# A nanobody against a DUF1292 domain-containing protein

Target, a DUF1292 domain-containing protein from Eubacteriales: MLEIKTSSGFEIEINEQVLDNMELIDALSELEDNEFAISKVTLLVLGKEGKKRLYDHLRREDGTVPVQKVADEIGEIFTSQTGEAGKN

Starting nanobody: DVQLVESGGGLVQAGGSLGLSCAASGTITLNLRTGWYRQAPGKQREMVATSSIFRPPKYADSAKGRFTISRDNAKNTVYLQMNSLKPEDTAVYYCNYDVLTPTGRITDYWGQGTQVTVSS

This is the structural model for those sequences.
Amino acid sequence: MLEIKTSSGFEIEINEQVLDNMELIDALSELEDNEFAISKVTLLVLGKEGKKRLYDHLRREDGTVPVQKVADEIGEIFTSQTGEAGKN
Amino acid sequence: DVQLVESGGGLVQAGGSLGLSCAASGTITLNLRTGWYRQAPGKQREMVATSSIFRPPKYADSAKGRFTISRDNAKNTVYLQMNSLKPEDTAVYYCNYDVLTPTGRITDYWGQGTQVTVSS
């Protein structure tokens, strides 16, 4: 289990094996040309409960969930594993 | 194994333009995020522009309106078009890729850098 905390304060545990999933790779590839594939990526990474928790975390006062903020959070989850400290 | 090679640097007068490119050799499965960074003498490396599959390009304030990041997925190449160059843009420019491997790991790669010198 990976314990993730994003810069917005969202916290979740995810199974490392979710990244070893061809359906996730397919959805990520689709995302290059179709921003709406972020919905599939979110489900495949976080599961149903995790997706709901992320949406609730980002929900505006008017009840809507910003698409770009979801994409930003998911991107942060993926890139938090890279060696940014090694980028000197 | 992946190697990134920057090109397009050089000497240019203030107000001029340069196009940088960053070509990847080797096997790349999926490039999740690409960035251009620069380091001037006596300064820390700083982000100039980033692009990813998750969001539109993001630029440092010093680059907005003058620099444009783009990519050619068929060639595994990323570009930085730099216009209206200033002496303050003088630095070594580095490209960086965050890549998803077939085994589900995310790994980053860096180029060796290309010098950009802007004379007044």

The site on the target has two parts. One is a helical, largely hydrophobic patch that includes Leu28, Leu31, Ile74, Gly75 and Phe78, which the nanobody meets mainly with CDR1 and CDR2. The other is the polar tail around Glu84 and Lys87, met by CDR3, Arg33 of CDR1 and the framework.

Every structure and every effect on binding here is computed, not measured. Residues are numbered straight along each chain, without an antibody scheme. Each step changes the current lead, which at first is the starting nanobody.

## CDR2 and the helical patch

What happens when arginine 33 goes to glycine and phenylalanine 54 to threonine?

The pair is predicted to be harmful. In the current lead, Phe54 of CDR2 lies against the target's Leu28, Leu31, Ile74, Gly75 and Phe78, while Arg33 forms a salt bridge with the target's Glu84. Glycine cannot make that bridge, and threonine offers little hydrophobic surface. The variant has no reliable binding pose, and either loss could be responsible.

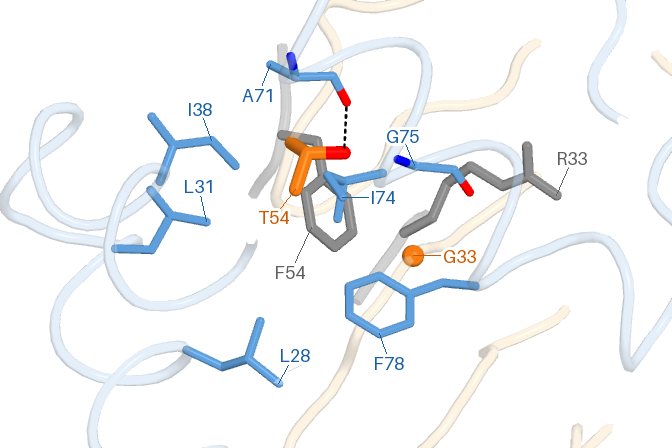
Phenylalanine 54 to threonine and arginine 33 to glycine, with target residues including Leu28, Leu31 and Phe78 (old side chains gray, new ones orange, target blue). Only one of the repeated predictions is pictured each time, with dashes for its possible hydrogen bonds; the text goes by what most predictions agree on, which may be fewer bonds.

How about phenylalanine 54 to isoleucine, isoleucine 106 to glutamate and aspartate 108 to valine?

This step is predicted to be harmful, and no dependable complex emerges. Isoleucine is hydrophobic but lacks a broad, flat ring. In CDR3, glutamate puts a charge where Ile106 touches the target's Phe78, and valine removes one beside the target's Lys87. All three are plausible costs.

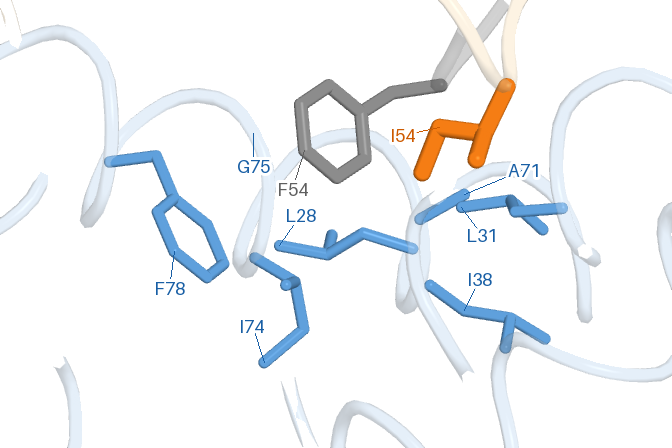
Phenylalanine 54 to isoleucine, overlaid on the current lead's pose, near the target's Leu31, Ile74 and Phe78.

What comes of isoleucine 53 to phenylalanine, phenylalanine 54 to isoleucine and proline 56 to isoleucine?

Together they are predicted to be harmful. Ile53 normally rests on the target's Leu28, Leu31 and Glu32, and Pro56 only grazes its Gln68. With the ring moved along by one position and the proline's stiffness gone, the nanobody cannot be placed with confidence. This suggests that shape matters as well as hydrophobicity.

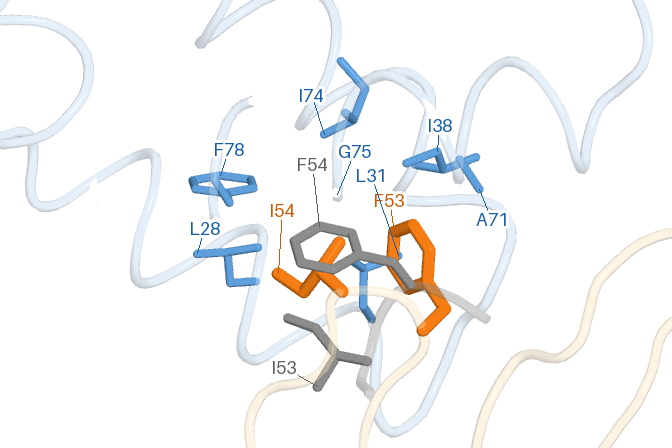
Isoleucine 53 to phenylalanine and phenylalanine 54 to isoleucine, with the target's Leu28, Leu31 and Phe78.

## Charged and hydrophobic contacts across the loops

What is the effect of aspartate 98 to asparagine and aspartate 108 to asparagine?

The predicted effect is harmful, with the binding mode left unresolved. Both CDR3 aspartates touch the target's Lys87, Asp98 through a salt bridge. Asparagine keeps nearly the same shape without the charge, so negative charge at one or both positions probably helps hold the tail.

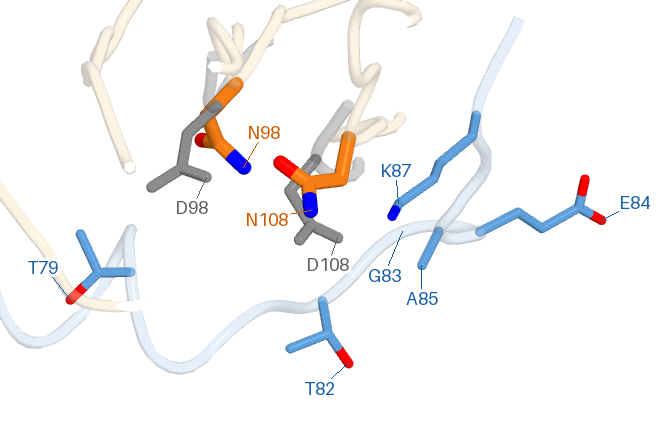
Aspartates 98 and 108 to asparagine, with the target's Thr82, Glu84 and Lys87.

How does the nanobody fare with asparagine 31 to proline, leucine 32 to alanine and phenylalanine 54 to glutamine?

The trio is predicted to be harmful. The nanobody's Asn31 has no stable contact, though proline could reshape CDR1. Leu32 and Phe54 both touch the target's Phe78, so shortening one and making the other polar may leave that ring poorly covered. No trustworthy pose is available to check this.

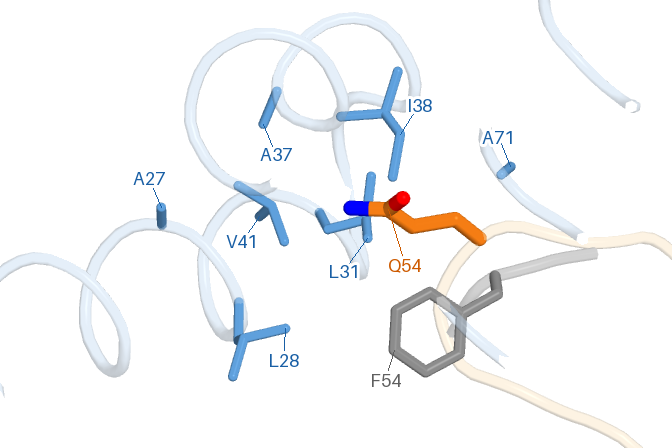
Phenylalanine 54 to glutamine, overlaid on the current lead's pose, near the target's Leu28, Leu31 and Ile38.

What about phenylalanine 54 to methionine with arginine 55 to glutamine?

These changes are predicted to be harmful, leaving the docking uncertain. Methionine is large and nonpolar, but flexible where the ring is rigid. Glutamine cannot keep Arg55's salt bridge with the target's Asp72. The step does not separate the two effects.

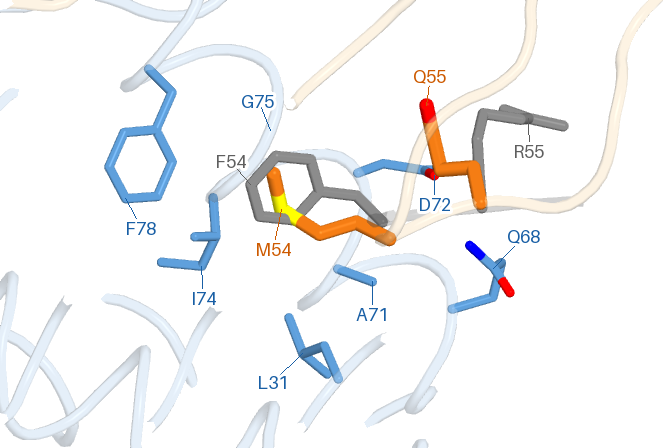
Phenylalanine 54 to methionine and arginine 55 to glutamine, with the target's Leu31, Asp72 and Phe78.

What follows from leucine 30 to glutamine and aspartate 98 to glutamine?

The prediction is harmful, with no settled pose. Leu30 of CDR1 leans on the target's Leu28, a poor partner for a polar amide. Glutamine at 98 is longer than aspartate and cannot form a salt bridge with the target's Lys87. Both parts of the interface may suffer.

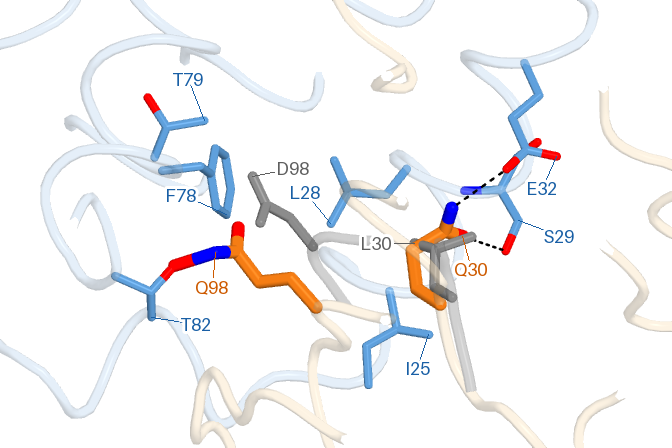
Leucine 30 and aspartate 98 to glutamine, with the target's Leu28, Phe78 and Thr82.

And phenylalanine 54 to threonine with aspartate 98 to asparagine?

This pairing is predicted to be harmful. It removes the ring from the helical patch and the charge facing the target's Lys87. Keeping the nanobody's Arg33 and Asp108 is not enough to give a credible complex, and the current lead remains the starting nanobody.

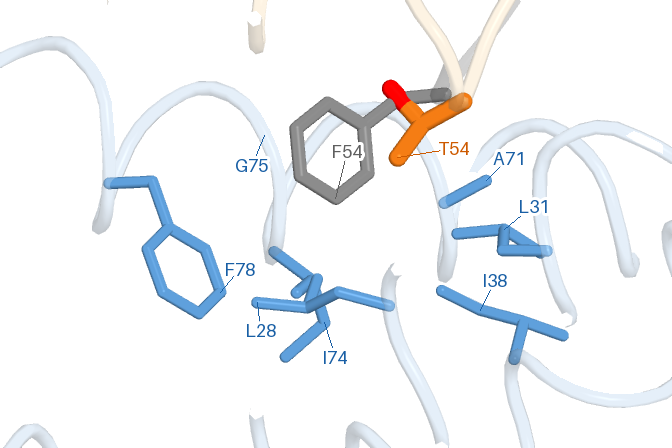
Phenylalanine 54 to threonine, overlaid on the current lead's pose, near the target's Leu28, Ile74 and Phe78.

## CDR3 and the edges of the patch

What do asparagine 96 to tyrosine and isoleucine 106 to leucine do?

They are predicted to be helpful, and both enter the current lead. Where Ile106 meets only the target's Phe78, leucine also reaches its Leu19 and Gln81, perhaps because it branches farther from the backbone. Tyr96 still touches the target's Lys87 but gives up asparagine's hydrogen bond, and the framework's Arg45 loses its bond to that lysine's backbone. The wider packing may outweigh these losses, though neither change is tested alone.

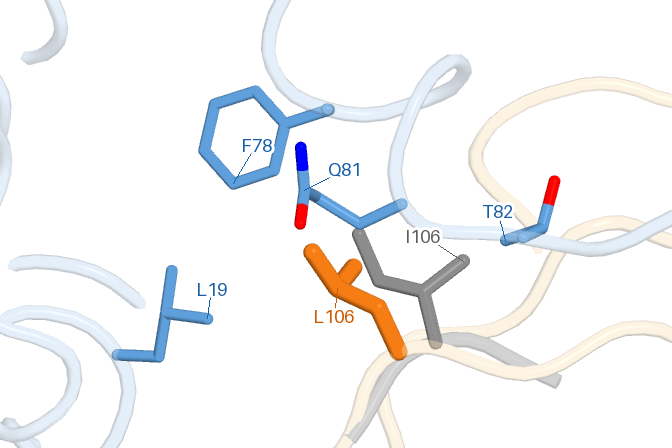
Isoleucine 106 to leucine, with the target's Leu19, Phe78, Gln81 and Thr82.

What results from leucine 30 to valine, arginine 55 to serine and glycine 104 to serine?

This step is predicted to be helpful, and all three changes are carried forward. Val30 keeps the nonpolar contact with the target's Leu28. In CDR3, Ser104 settles against the target's Leu19 and Asp20, which glycine only brushes. Ser55 gives up the salt bridge to the target's Asp72, so that bridge appears dispensable here. The added contact at 104 is a possible source of the gain.

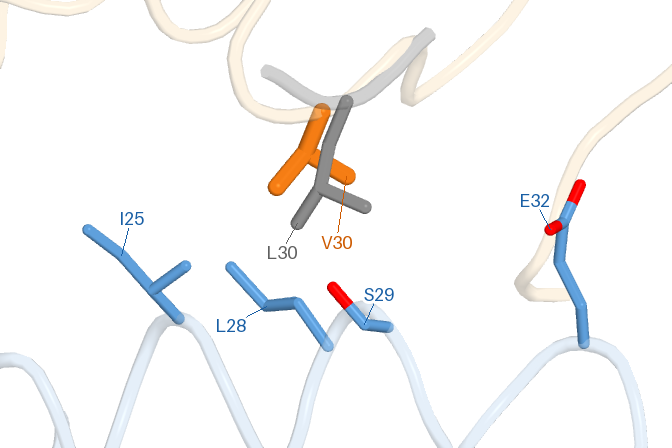
Leucine 30 to valine, with the target's Ile25, Leu28, Ser29 and Glu32.

Where do leucine 106 to phenylalanine and threonine 107 to tyrosine lead?

They are predicted to be harmful. Phe106 touches the target's Phe78 and Thr82 but loses its Leu19 and Gln81, while Tyr107, like threonine, only skims Thr82. The nanobody's Asp98 also loses a hydrogen bond it makes to Thr82 in the current lead, and Ser104 leaves the target's Asp20. The added bulk may shift CDR3 out of place.

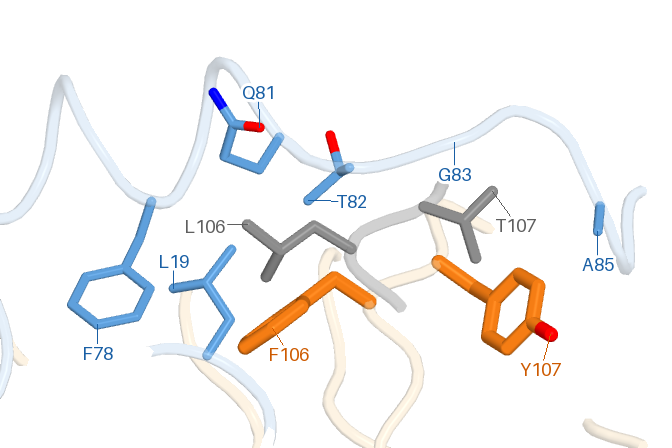
Leucine 106 to phenylalanine and threonine 107 to tyrosine, with the target's Leu19, Phe78 and Thr82.

## The patch and the tail

What happens with phenylalanine 54 to leucine and aspartate 98 to asparagine?

The pair is predicted to be very harmful, and no convincing pose remains. Leucine probably covers less of the helical patch than the ring does. Asp98 is hydrogen-bonded to the target's Thr82 in the current lead, and a neutral amide may be a weaker partner for that hydroxyl.

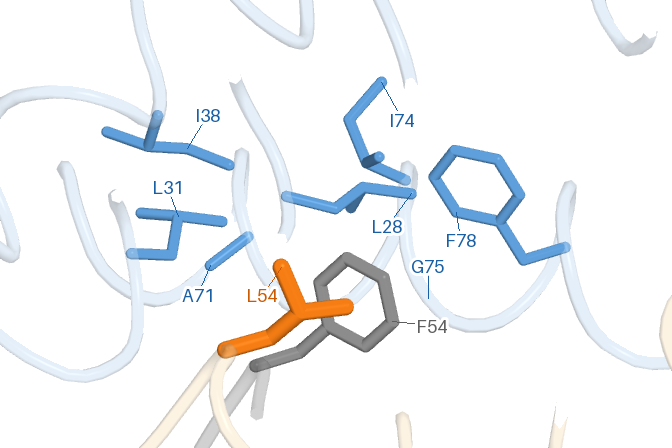
Phenylalanine 54 to leucine, with the target's Leu28, Leu31, Ile74 and Phe78.

How do tyrosine 96 to asparagine and aspartate 108 to glutamate turn out?

This combination is predicted to be harmful. Tyr96 has no lasting target contact in the current lead, and asparagine gains none here. Asp108 sits against the target's Thr82, whereas the longer glutamate only flits past Thr82, Gly83, Ala85 and Gly86. The nanobody's Asp98 and Ser104 also lose packing. Since the charge is unchanged, length at 108 may be the problem.

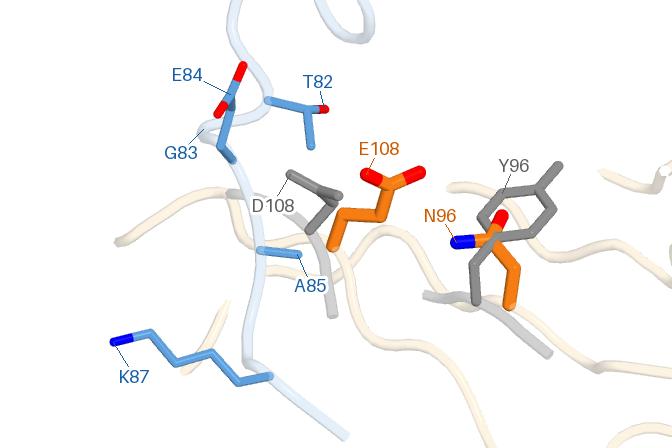
Aspartate 108 to glutamate and tyrosine 96 to asparagine, with the target's Thr82, Glu84 and Lys87.

What about phenylalanine 54 to isoleucine with tyrosine 96 to isoleucine?

Here the prediction is strongly harmful, with no reliable placement on the target. Tyr96 has no steady contact to lose, so suspicion falls on removing the ring from the helical patch. An effect of Ile96 on the shape of CDR3 cannot be excluded.

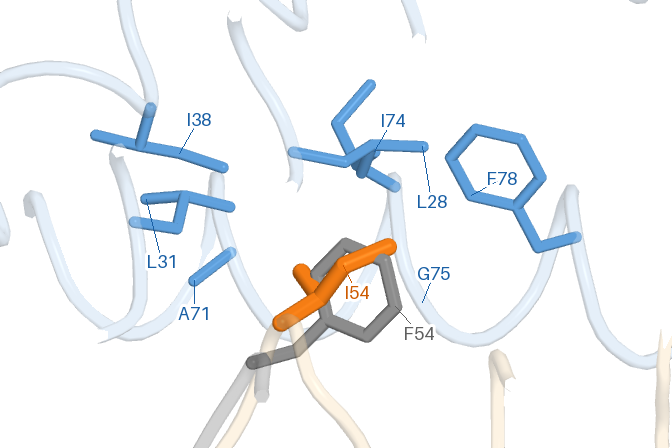
Phenylalanine 54 to isoleucine, with the target's Leu31, Ile74, Gly75 and Phe78.

What comes of tyrosine 96 to asparagine with proline 102 to serine?

The step is predicted to be very helpful, and both changes join the current lead. Asn96 regains its packing and hydrogen bond with the target's Lys87. Position 102 makes no steady contact before or after, so any effect there is probably indirect, perhaps a more flexible CDR3. Asn96 makes no such bond in the variant with Glu108 and Pro102, so its value appears to depend on the rest of the loop.

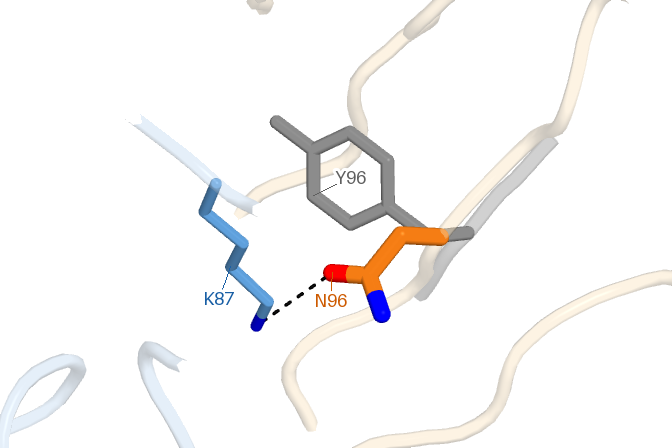
Tyrosine 96 to asparagine, with the target's Lys87.

What is the result of leucine 32 to tyrosine and threonine 107 to valine?

The two are predicted to be very harmful. Leu32 spans the target's Leu28 and Phe78; tyrosine keeps Phe78 and hydrogen-bonds to its backbone, but loses Leu28. Val107 stays marginal at the target's Thr82. The nanobody's Arg45 gains a bond to the backbone of the target's Gly86, yet Asn96 loses packing with Lys87, Asp98 its hydrogen bond to Thr82, and Leu106 its contact with Thr82. The new bonds apparently do not make up for a disturbed fit.

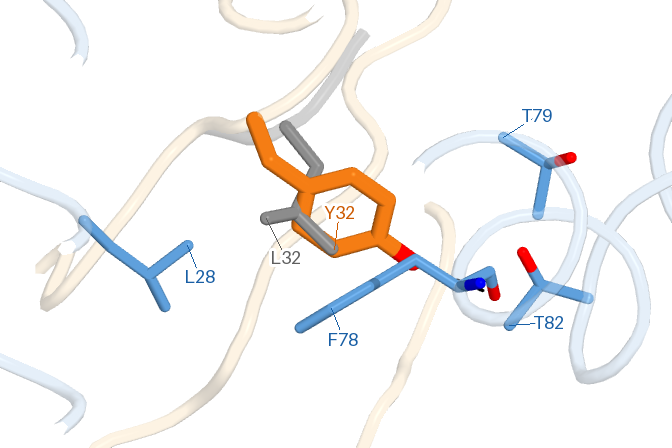
Leucine 32 to tyrosine, with the target's Leu28, Phe78, Thr79 and Thr82.

## The whole interface

The best design overall carries Val30, Ser55, Ser102, Ser104 and Leu106, with Asn96 restored. It is predicted to bind far better than the start, with a confidently modelled interface.

Its sequence: DVQLVESGGGLVQAGGSLGLSCAASGTITVNLRTGWYRQAPGKQREMVATSSIFSPPKYADSAKGRFTISRDNAKNTVYLQMNSLKPEDTAVYYCNYDVLTSTSRLTDYWGQGTQVTVSS

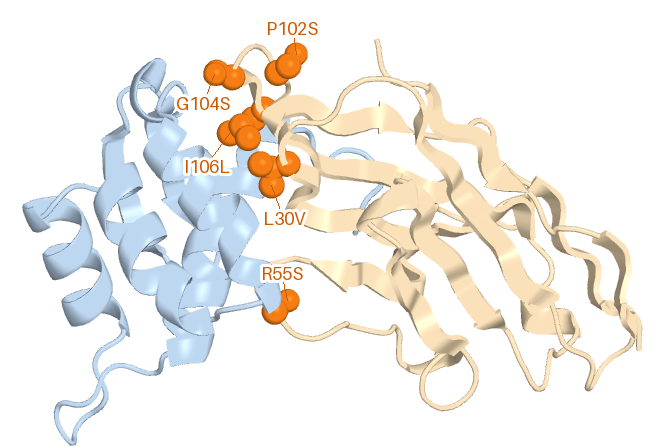
The whole final complex, with the target pale blue, the nanobody pale orange and side chains that differ from the start as orange spheres.

What does this target want from a binder?

On the helical patch, the predictions favor phenylalanine at nanobody position 54, supported by aliphatic side chains at 30, 32 and 53. Every variant lacking that ring loses a dependable pose, although each also carries other changes. Leucine at 106 extends the packing from the target's Phe78 to its Leu19 and Gln81, with a small serine at 104 alongside.

Toward the tail, they favor short polar side chains. In the best design, Asp98 and Asp108 both form salt bridges with the target's Lys87 and touch its Thr82, Asn96 hydrogen-bonds to Lys87, and Arg33 pairs with the target's Glu84. Positions 55 and 102 accept serine.

The combinations to avoid, by these predictions, are those that replace Phe54, neutralize the CDR3 aspartates, lengthen Asp108, put polar side chains against the patch at 30 or 106, or bring aromatic bulk to 32 or 106.